# Mutating a helical minibinder against an aphid DUF4806 protein

The target is a DUF4806 domain-containing protein from aphids (Aphidinae). Its site spans helices and loops, mixing hydrophobic, acidic and basic side chains.

Target sequence: MSADCPLPIDNEIDLNILEDKTLGDLKFKNNLIHELSCVGGKHLKAAVKRIMSKLFTNSFLSMFSFSGKKGKKKFCDLFILPIILKSIKKQLKFKNTSDHEIEEPIKIYLAQAPFADKNKK

Starting binder: DQEVMDAINSLMRAIRNFILNSQILAQAIRNGDSRQEVQAIFDHVMDIAALMVKATKNLRKAIRRYLRRLAGGGDDDDDDDDDDD

Modelled complex:
């Protein structure tokens, strides 16, 4: 549970606040990484999905693509991305996982976000 | 150009936080804080340095695209950058 930031994030102002806290407050950064590393997941894709859903609403994520194509915002440039990567690598079974391997499920999650609420049944 | 302005803002955020955390590191050393605490602060400063490097590269790309558009009057405006990054 992040003490000072409401999760999930559904707007850009709250995203900026969260990112600034991870940059300016090392204790907050480490606590967030710990919380995200504890969400579990049997395999990499599941762990990434759990972290992304804890951090963000699907409606907010629909504004992004990983590389920022077609007028969407660039997820790959967000300062929260390194936090997600570190949270996965903190788990023993994923500690040797490359950034590229972690980023692939993130790309897929972002691509599906505009449709996720329609398919929730 | 919004891409250029976003890149400048990201670089300035990274620089500001690099300065802030470097000052925190200096104070931890002056205070005689433990080896583990000083190492953790230093690692964080280095993480921010990596963000600064990335932000600088992004700014360079954004500036090159902007200047190309000014010189070419908007020739191909798709992403000729060939990668998914």
């Amino acid at each position: 549970m992040s003490a000072d930031c409401p999760l999930p994030i559904d707007n850009e102002i709250d995203l900026n606040i969260l990112e600034d806290k991870t940059l300016g407050d090392l204790k907050f950064k480490n606590n967030l990484i710990h919380e995200l590393s504890c969400v579990g997941g049997k395999h990499l894709k599941a762990a990434v999905k759990r972290i992304m859903s804890k951090l963000f609403t699907n409606s907010f994520l629909s504004m992004f693509s990983f590389s920022g194509k077609k007028g969407k915002k660039k997820f790959c440039d967000l300062f929260i991305l390194p936090i997600i990567l570190k949270s996965i690598k903190k788990q023993l079974k994923f500690k040797n996982t490359s950034d590229h391997e972690i980023e692939e499920p993130i790309k897929i999650y972002l691509a599906q976000a505009p449709f996720a609420d329609k398919n929730k049944k | 150009d919004q891409e250029v302005m976003d890149a400048i803002n990201s670089l300035m955020r990274a620089i500001r936080n690099f300065i802030l955390n470097s000052q925190i590191l200096a104070q931890a050393i002056r205070n005689g804080d433990s080896r583990q605490e000083v190492q953790a602060i230093f690692d964080h400063v280095m993480d921010i340095a990596a963000l600064m490097v990335k932000a600088t590269k992004n700014l360079r790309k954004a500036i090159r695209r902007y200047l190309r558009r000014l010189a070419g009057g908007g020739d191909d405006d798709d992403d000729d950058d060939d990668d998914d990054d």

Every structure and outcome here is a computer prediction, and none comes from an experiment. Each mutant is made from the parent, the best binder so far, and mutated positions always belong to the binder.

## R to Y at position 13, A to V at 40, D to Q at 47

Q: In the binder's first helix, R13 forms salt bridges with target E19 and D20 and rests on F79. In its second, A40 grazes target L26, and D47 pairs with target K29 and K86. What happens when all three change?

A: The modelled interface deteriorates sharply, and no reliable pose emerges. Losing both sets of salt bridges is a plausible cause, though no mutation is isolated.

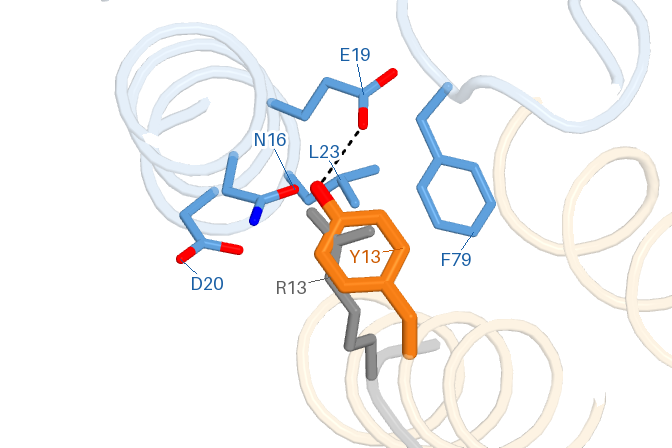
R to Y at position 13, with the old side chain gray, the new one orange, and target residues including E19, D20 and F79 blue. Each close-up shows one of several predicted models, with close polar atoms joined by dashes; the text counts only contacts that most of the models share.

## N to F at position 17, K to R at 61

Q: N17, in the first helix, touches target L23, while K61, in the second, has no steady partner. How do phenylalanine and arginine fare?

A: Computed binding goes up, and this mutant becomes the parent. F17 covers target D20, L23 and G24, whereas R61 sits near the like-charged target K74. The broader packing may explain the gain, but the two mutations arrive together.

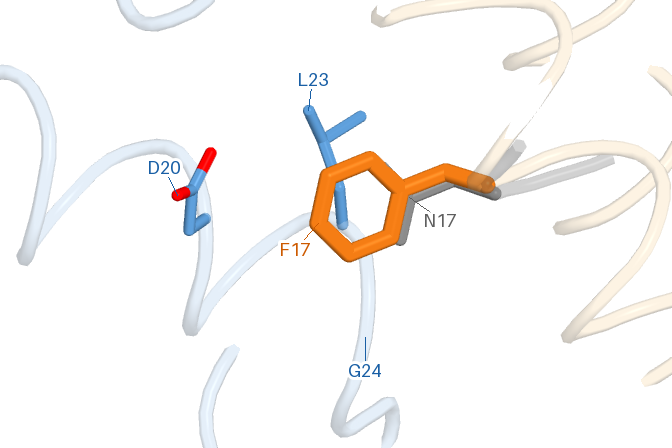
N to F at position 17, beside target D20, L23 and G24.

## F to H at position 17, L to I at 51

Q: F17 lies across target D20, L23 and G24, and L51, in the second helix, meets target F79. What do a polar ring and a differently branched side chain do?

A: Predicted binding is about the same, so the parent stays. H17 gives up target G24 but hydrogen-bonds to D20, and I51 still meets target F79.

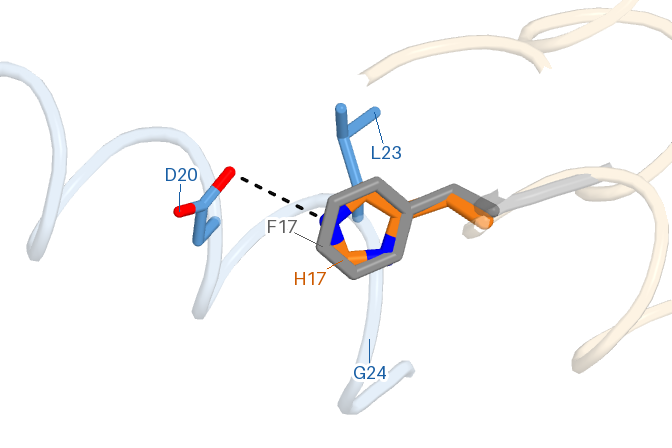
F to H at position 17, beside target D20, L23 and G24.

## F to H at position 17 alone

Q: What if histidine replaces the ring over target D20, L23 and G24 while the binder keeps L51?

A: Computed binding again holds level. H17 touches target D20 and L23, and its hydrogen bond to D20 may offset the lost packing. Comparing these two mutants suggests that isoleucine at 51 is neutral too.

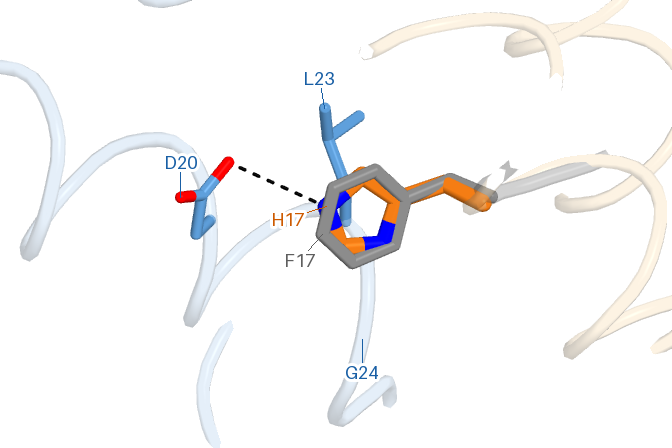
F to H at position 17, with target D20, L23 and G24.

## I to K at position 48, L to Y at 51

Q: On the second helix, I48 leans on target L23 and L51 on target F79. How do lysine and tyrosine suit these partners?

A: The mutant is predicted to bind far worse, with no dependable pose. A charge beside leucine could be costly to bury, and tyrosine could crowd the phenylalanine.

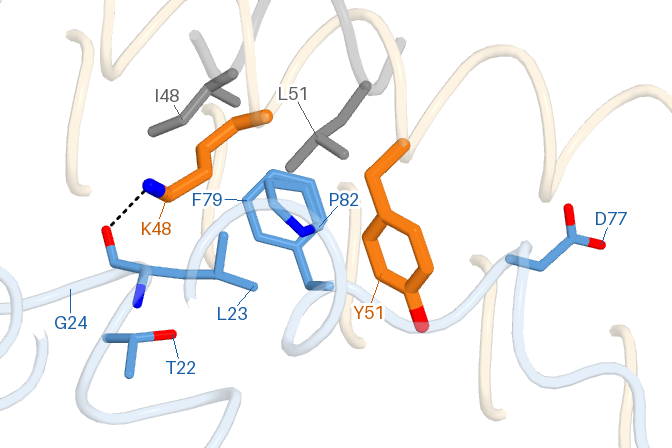
I to K at position 48 and L to Y at 51, near target L23 and F79.

## N to K at position 21

Q: N21, in the first helix, hydrogen-bonds to the backbone of target L23. What follows when lysine takes its place?

A: Computed binding goes down steeply. K21 only brushes target L23, G24 and L26. Binder H44 also loses target K29, and binder K54 loses its salt bridge to target D77. The amide probably helps seat the wider interface.

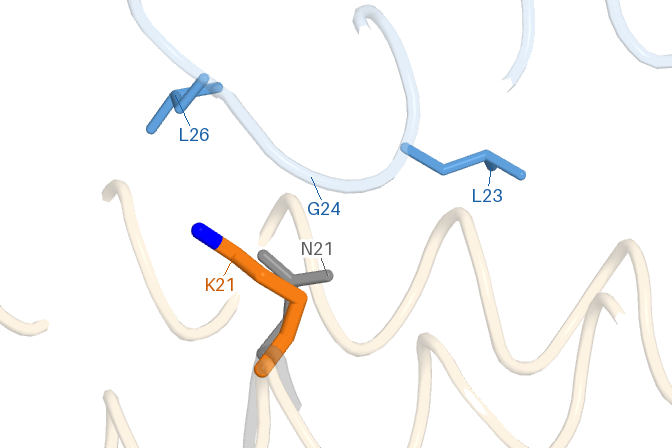
N to K at position 21, near target L23, G24 and L26.

## F to M at position 17

Q: Does it matter whether a ring or a flexible methionine covers target D20, L23 and G24?

A: The modelled interface is essentially unchanged, and F17 stays. M17 reaches the same three residues, suggesting that coverage matters more than aromaticity.

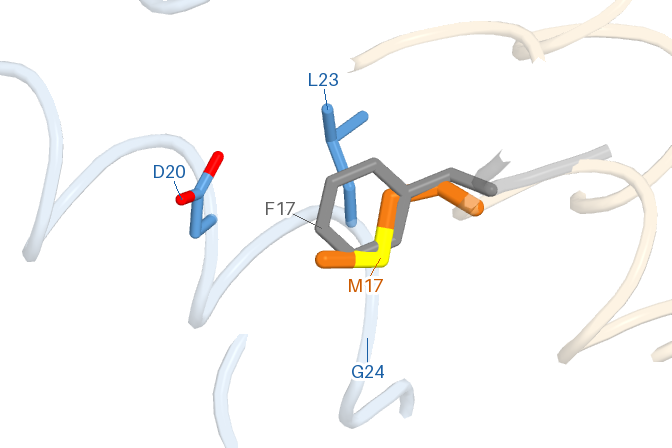
F to M at position 17, beside target D20, L23 and G24.

## N to R at position 21, A to L at 40, N to P at 58

Q: N21 bonds to the target L23 backbone, A40 skims target L26, and N58, in the second helix, hydrogen-bonds to target D77. How does this combination fare?

A: Predicted binding is much worse. R21 bonds to the target G24 backbone, L40 adds little, and P58 loses the hydrogen bond. Binder H44 and K54 lose a hydrogen bond to target K29 and a salt bridge to target D77, respectively. Proline may distort the helix, and arginine may share lysine's problem at 21.

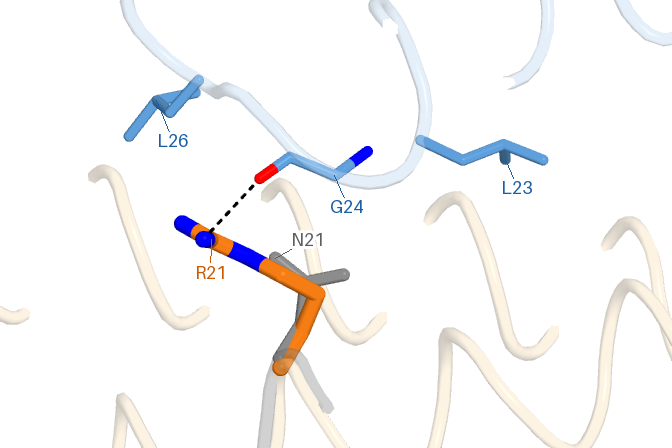
N to R at position 21, near target L23, G24 and L26.

## N to G at position 21, I to E at 41, L to K at 51

Q: N21 holds the target L23 backbone, second-helix I41 grazes target L26, and L51 meets target F79. What do glycine and two charges bring?

A: The modelled interface deteriorates greatly. G21 has no steady contact, E41 remains marginal, and K51 lies against target F79 and P82. The missing hydrogen bond and the charge on a hydrophobic patch are both suspects.

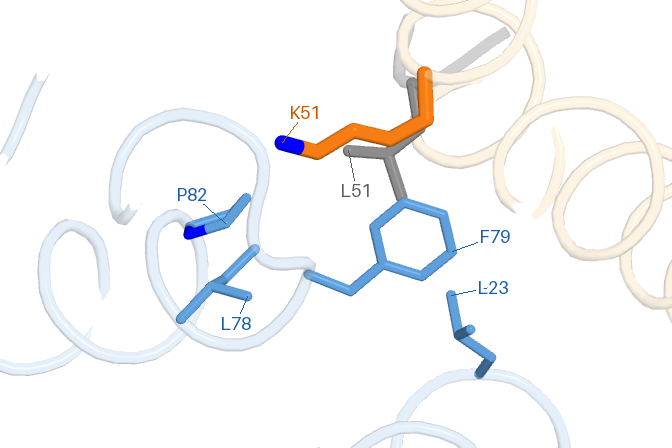
L to K at position 51, near target L23, L78, F79 and P82.

## L to S at position 20, H to I at 44

Q: First-helix L20 hardly reaches target G24. Second-helix H44 nestles against target L23, L26 and K29, hydrogen-bonding to K29 and the L23 backbone. What comes of serine and isoleucine here?

A: Computed binding falls a long way, leaving no trustworthy pose. Isoleucine cannot make histidine's side-chain hydrogen bonds, a likely cause, although serine may also weaken its helix.

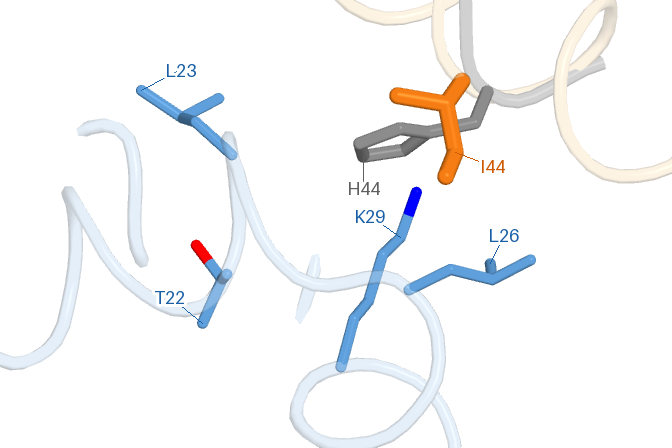
H to I at position 44, near target T22, L23, L26 and K29.

## D to E at position 47

Q: D47 forms salt bridges with target K29 and K86. Does one extra methylene group make a difference?

A: The mutant is predicted to bind better and becomes the parent. E47 has the same partners, so the contacts alone do not explain the gain. Its longer reach may ease their geometry.

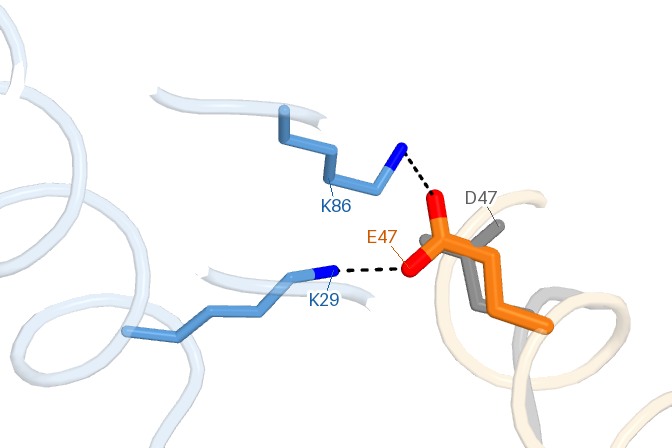
D to E at position 47, with target K29 and K86.

## F to N at position 17, Q to E at 27, E to D at 47

Q: F17 covers target D20, L23 and G24, first-helix Q27 has no steady partner, and E47 pairs with target K29 and K86. What do two reversions and a new acid do?

A: Computed binding goes down markedly. N17 touches target L23 and bonds to the G24 backbone, E27 stays free, and D47 keeps both bridges. Undoing parts of the earlier gains probably contributes.

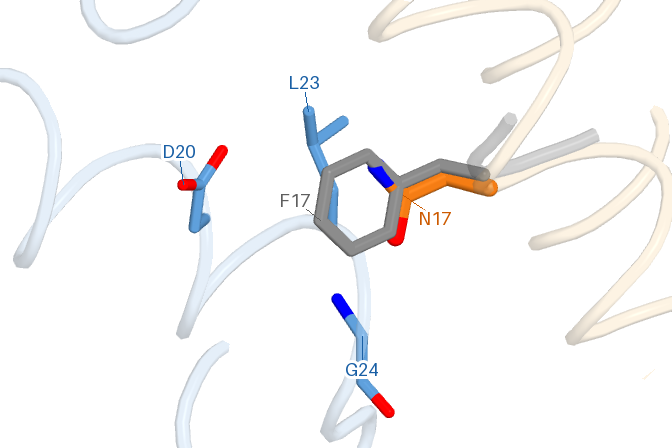
F to N at position 17, beside target D20, L23 and G24.

## F to S at position 17, E to S at 47, L to F at 51

Q: F17 spans target D20, L23 and G24, E47 bridges target K29 and K86, and L51 touches target F79. What if the first two shrink and the third grows?

A: This mutant is predicted to bind far worse and cannot be placed with confidence. The serines probably surrender packing and charge pairing, while F51 may be too bulky.

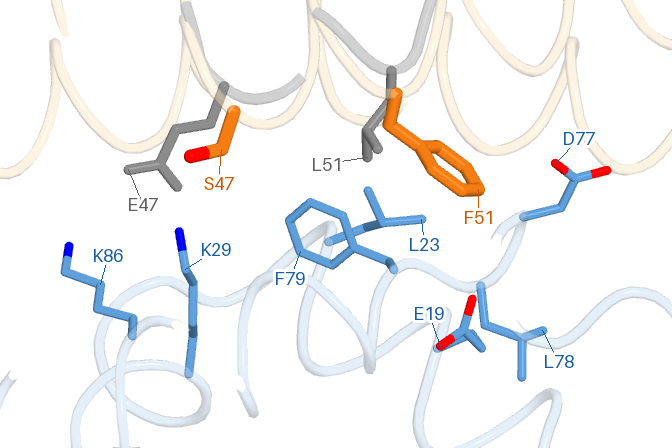
L to F at position 51 and E to S at 47, near target K29, F79 and K86.

## A to E at position 14

Q: A14, in the first helix, only just reaches target F79. How does glutamate fare there?

A: The modelled interface deteriorates severely. E14 finds no steady partner, and binder R13 loses its contact with target F79. An acid probably fits poorly beside that hydrophobic ring.

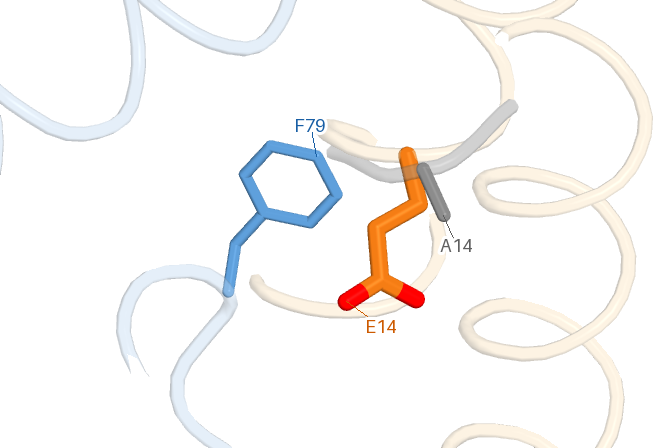
A to E at position 14, near target F79.

## N to R at position 21, H to W at 44, D to N at 82

Q: N21 and H44 both bond to the target L23 backbone, and H44 also bonds to target K29. D82, in the binder's tail, has no steady contact. What does replacing them do?

A: Predicted binding drops heavily. R21 keeps the backbone bond and N82 stays free. W44 lies against target G24, D25, L26 and K29 without histidine's hydrogen bonds. That loss or the charge at 21 could be responsible.

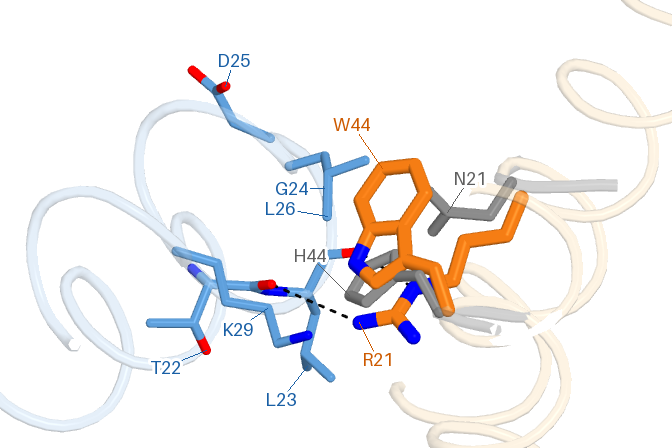
H to W at position 44 and N to R at 21, near target L23, G24, D25, L26 and K29.

## N to S at position 58

Q: N58 hydrogen-bonds to target D77. What happens with the shorter serine?

A: Computed binding scarcely moves, and the parent stays. S58 bonds to the same partner, so a small polar donor appears sufficient.

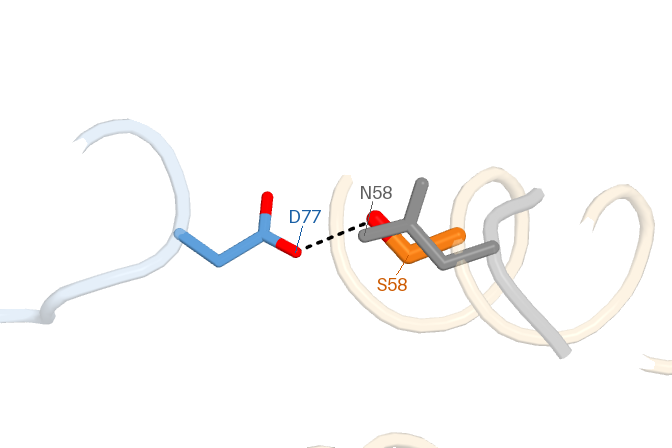
N to S at position 58, with target D77.

## F to Y at position 17, E to M at 47, D to E at 84

Q: F17 rests on target D20, L23 and G24, E47 pairs with target K29 and K86, and the tail's D84 has no steady partner. How do their replacements compare?

A: The modelled interface is about as good, and the parent is kept. Y17 covers the same residues and E84 stays free. M47 trades salt bridges for packing against target K29, P82 and K86, hinting that reach may matter as much as charge. New contacts from binder A14 to target F79 and binder I48 to target L23 may also compensate.

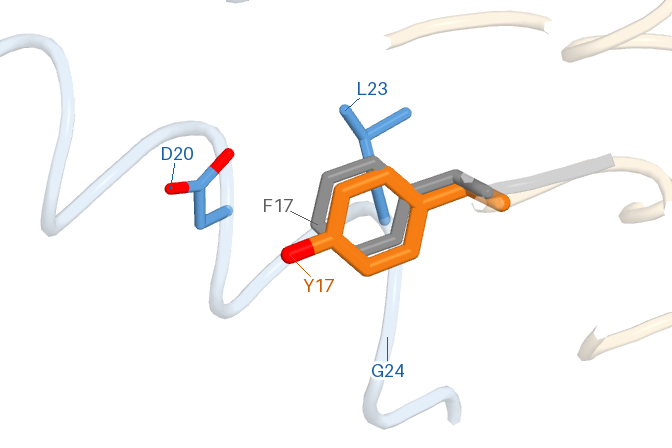
F to Y at position 17, beside target D20, L23 and G24.

## A to L at position 14, L to Q at 20, N to Q at 21

Q: A14 grazes target F79, L20 grazes target G24, and N21 bonds to the target L23 backbone. What do a leucine and two glutamines change?

A: The modelled interface improves, and all three mutations are carried forward. L14 packs against target L23 and F79, Q20 remains peripheral, and Q21 touches target G24 and bonds to its backbone. Filling the hydrophobic patch while keeping a neutral amide plausibly helps, though the contributions cannot be separated.

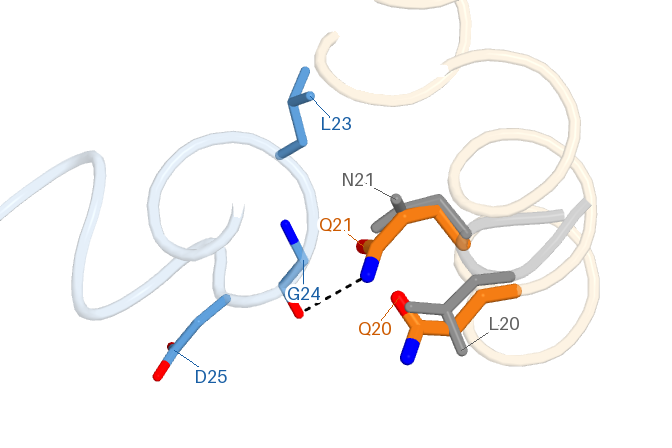
N to Q at position 21 and L to Q at 20, near target L23, G24 and D25.

## D to Y at position 84

Q: In this parent, the tail's D84 brushes target S67 and K69. What does tyrosine do there?

A: Predicted binding stays much the same, and the mutation is not kept. Y84 instead skims target K107, I108 and A111, as might be expected of a mobile tail.

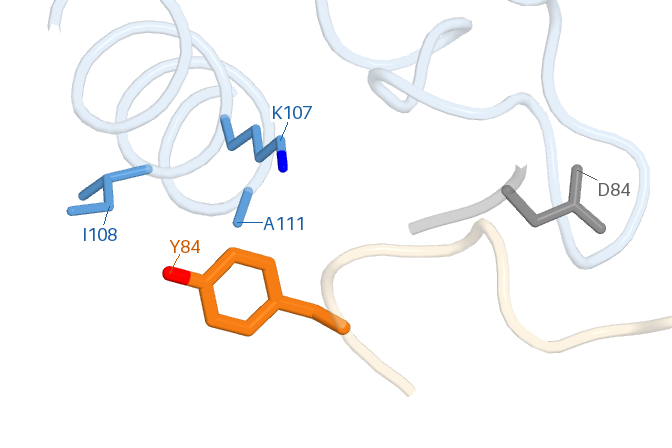
D to Y at position 84, with the old binder laid onto the new pose, near target K107, I108 and A111.

## What this target wants from a binder

The best design carries L14, F17, Q20, Q21, E47 and R61. It is predicted to bind far better than the start, and its interface is modelled with confidence.

Final binder: DQEVMDAINSLMRLIRFFIQQSQILAQAIRNGDSRQEVQAIFDHVMEIAALMVKATKNLRRAIRRYLRRLAGGGDDDDDDDDDDD

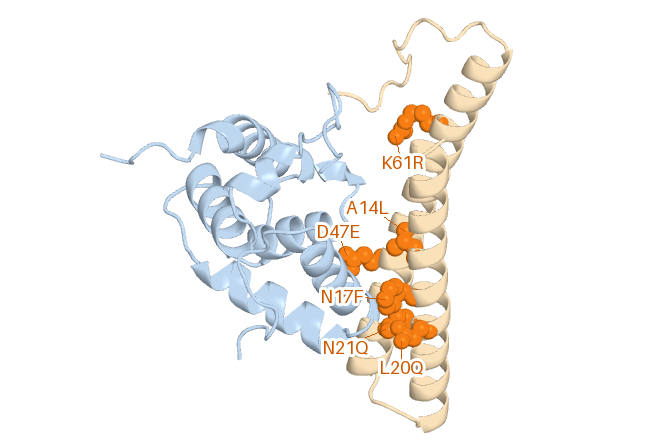
The final complex, with the target pale blue, the binder pale orange, and side chains that differ from the start as orange spheres.

The predictions favor hydrophobic cover for target L23 and F79: leucine at binder position 14, leucine or isoleucine at 51, and a sizeable side chain at 17, where phenylalanine, histidine, methionine and tyrosine perform similarly. They also favor hydrogen bonds to the target backbone at L23 and G24, from histidine at 44 and a neutral amide at 21.

Around this core, binder R13 pairs with target E19 and D20, while binder K54 and a small donor at 58 engage target D77. At 47, glutamate is favored over aspartate, although only its bridge to target K29 persists in the final model, and methionine appears tolerated.

The clearest things to avoid are glutamate at 14 and lysine at 21, each of which sharply lowers computed binding alone. Combined mutations also caution against replacing R13 or H44, or placing arginine or glycine at 21, lysine at 48 or 51, an aromatic ring at 51, or proline at 58. The tail mutations tried show no predicted benefit.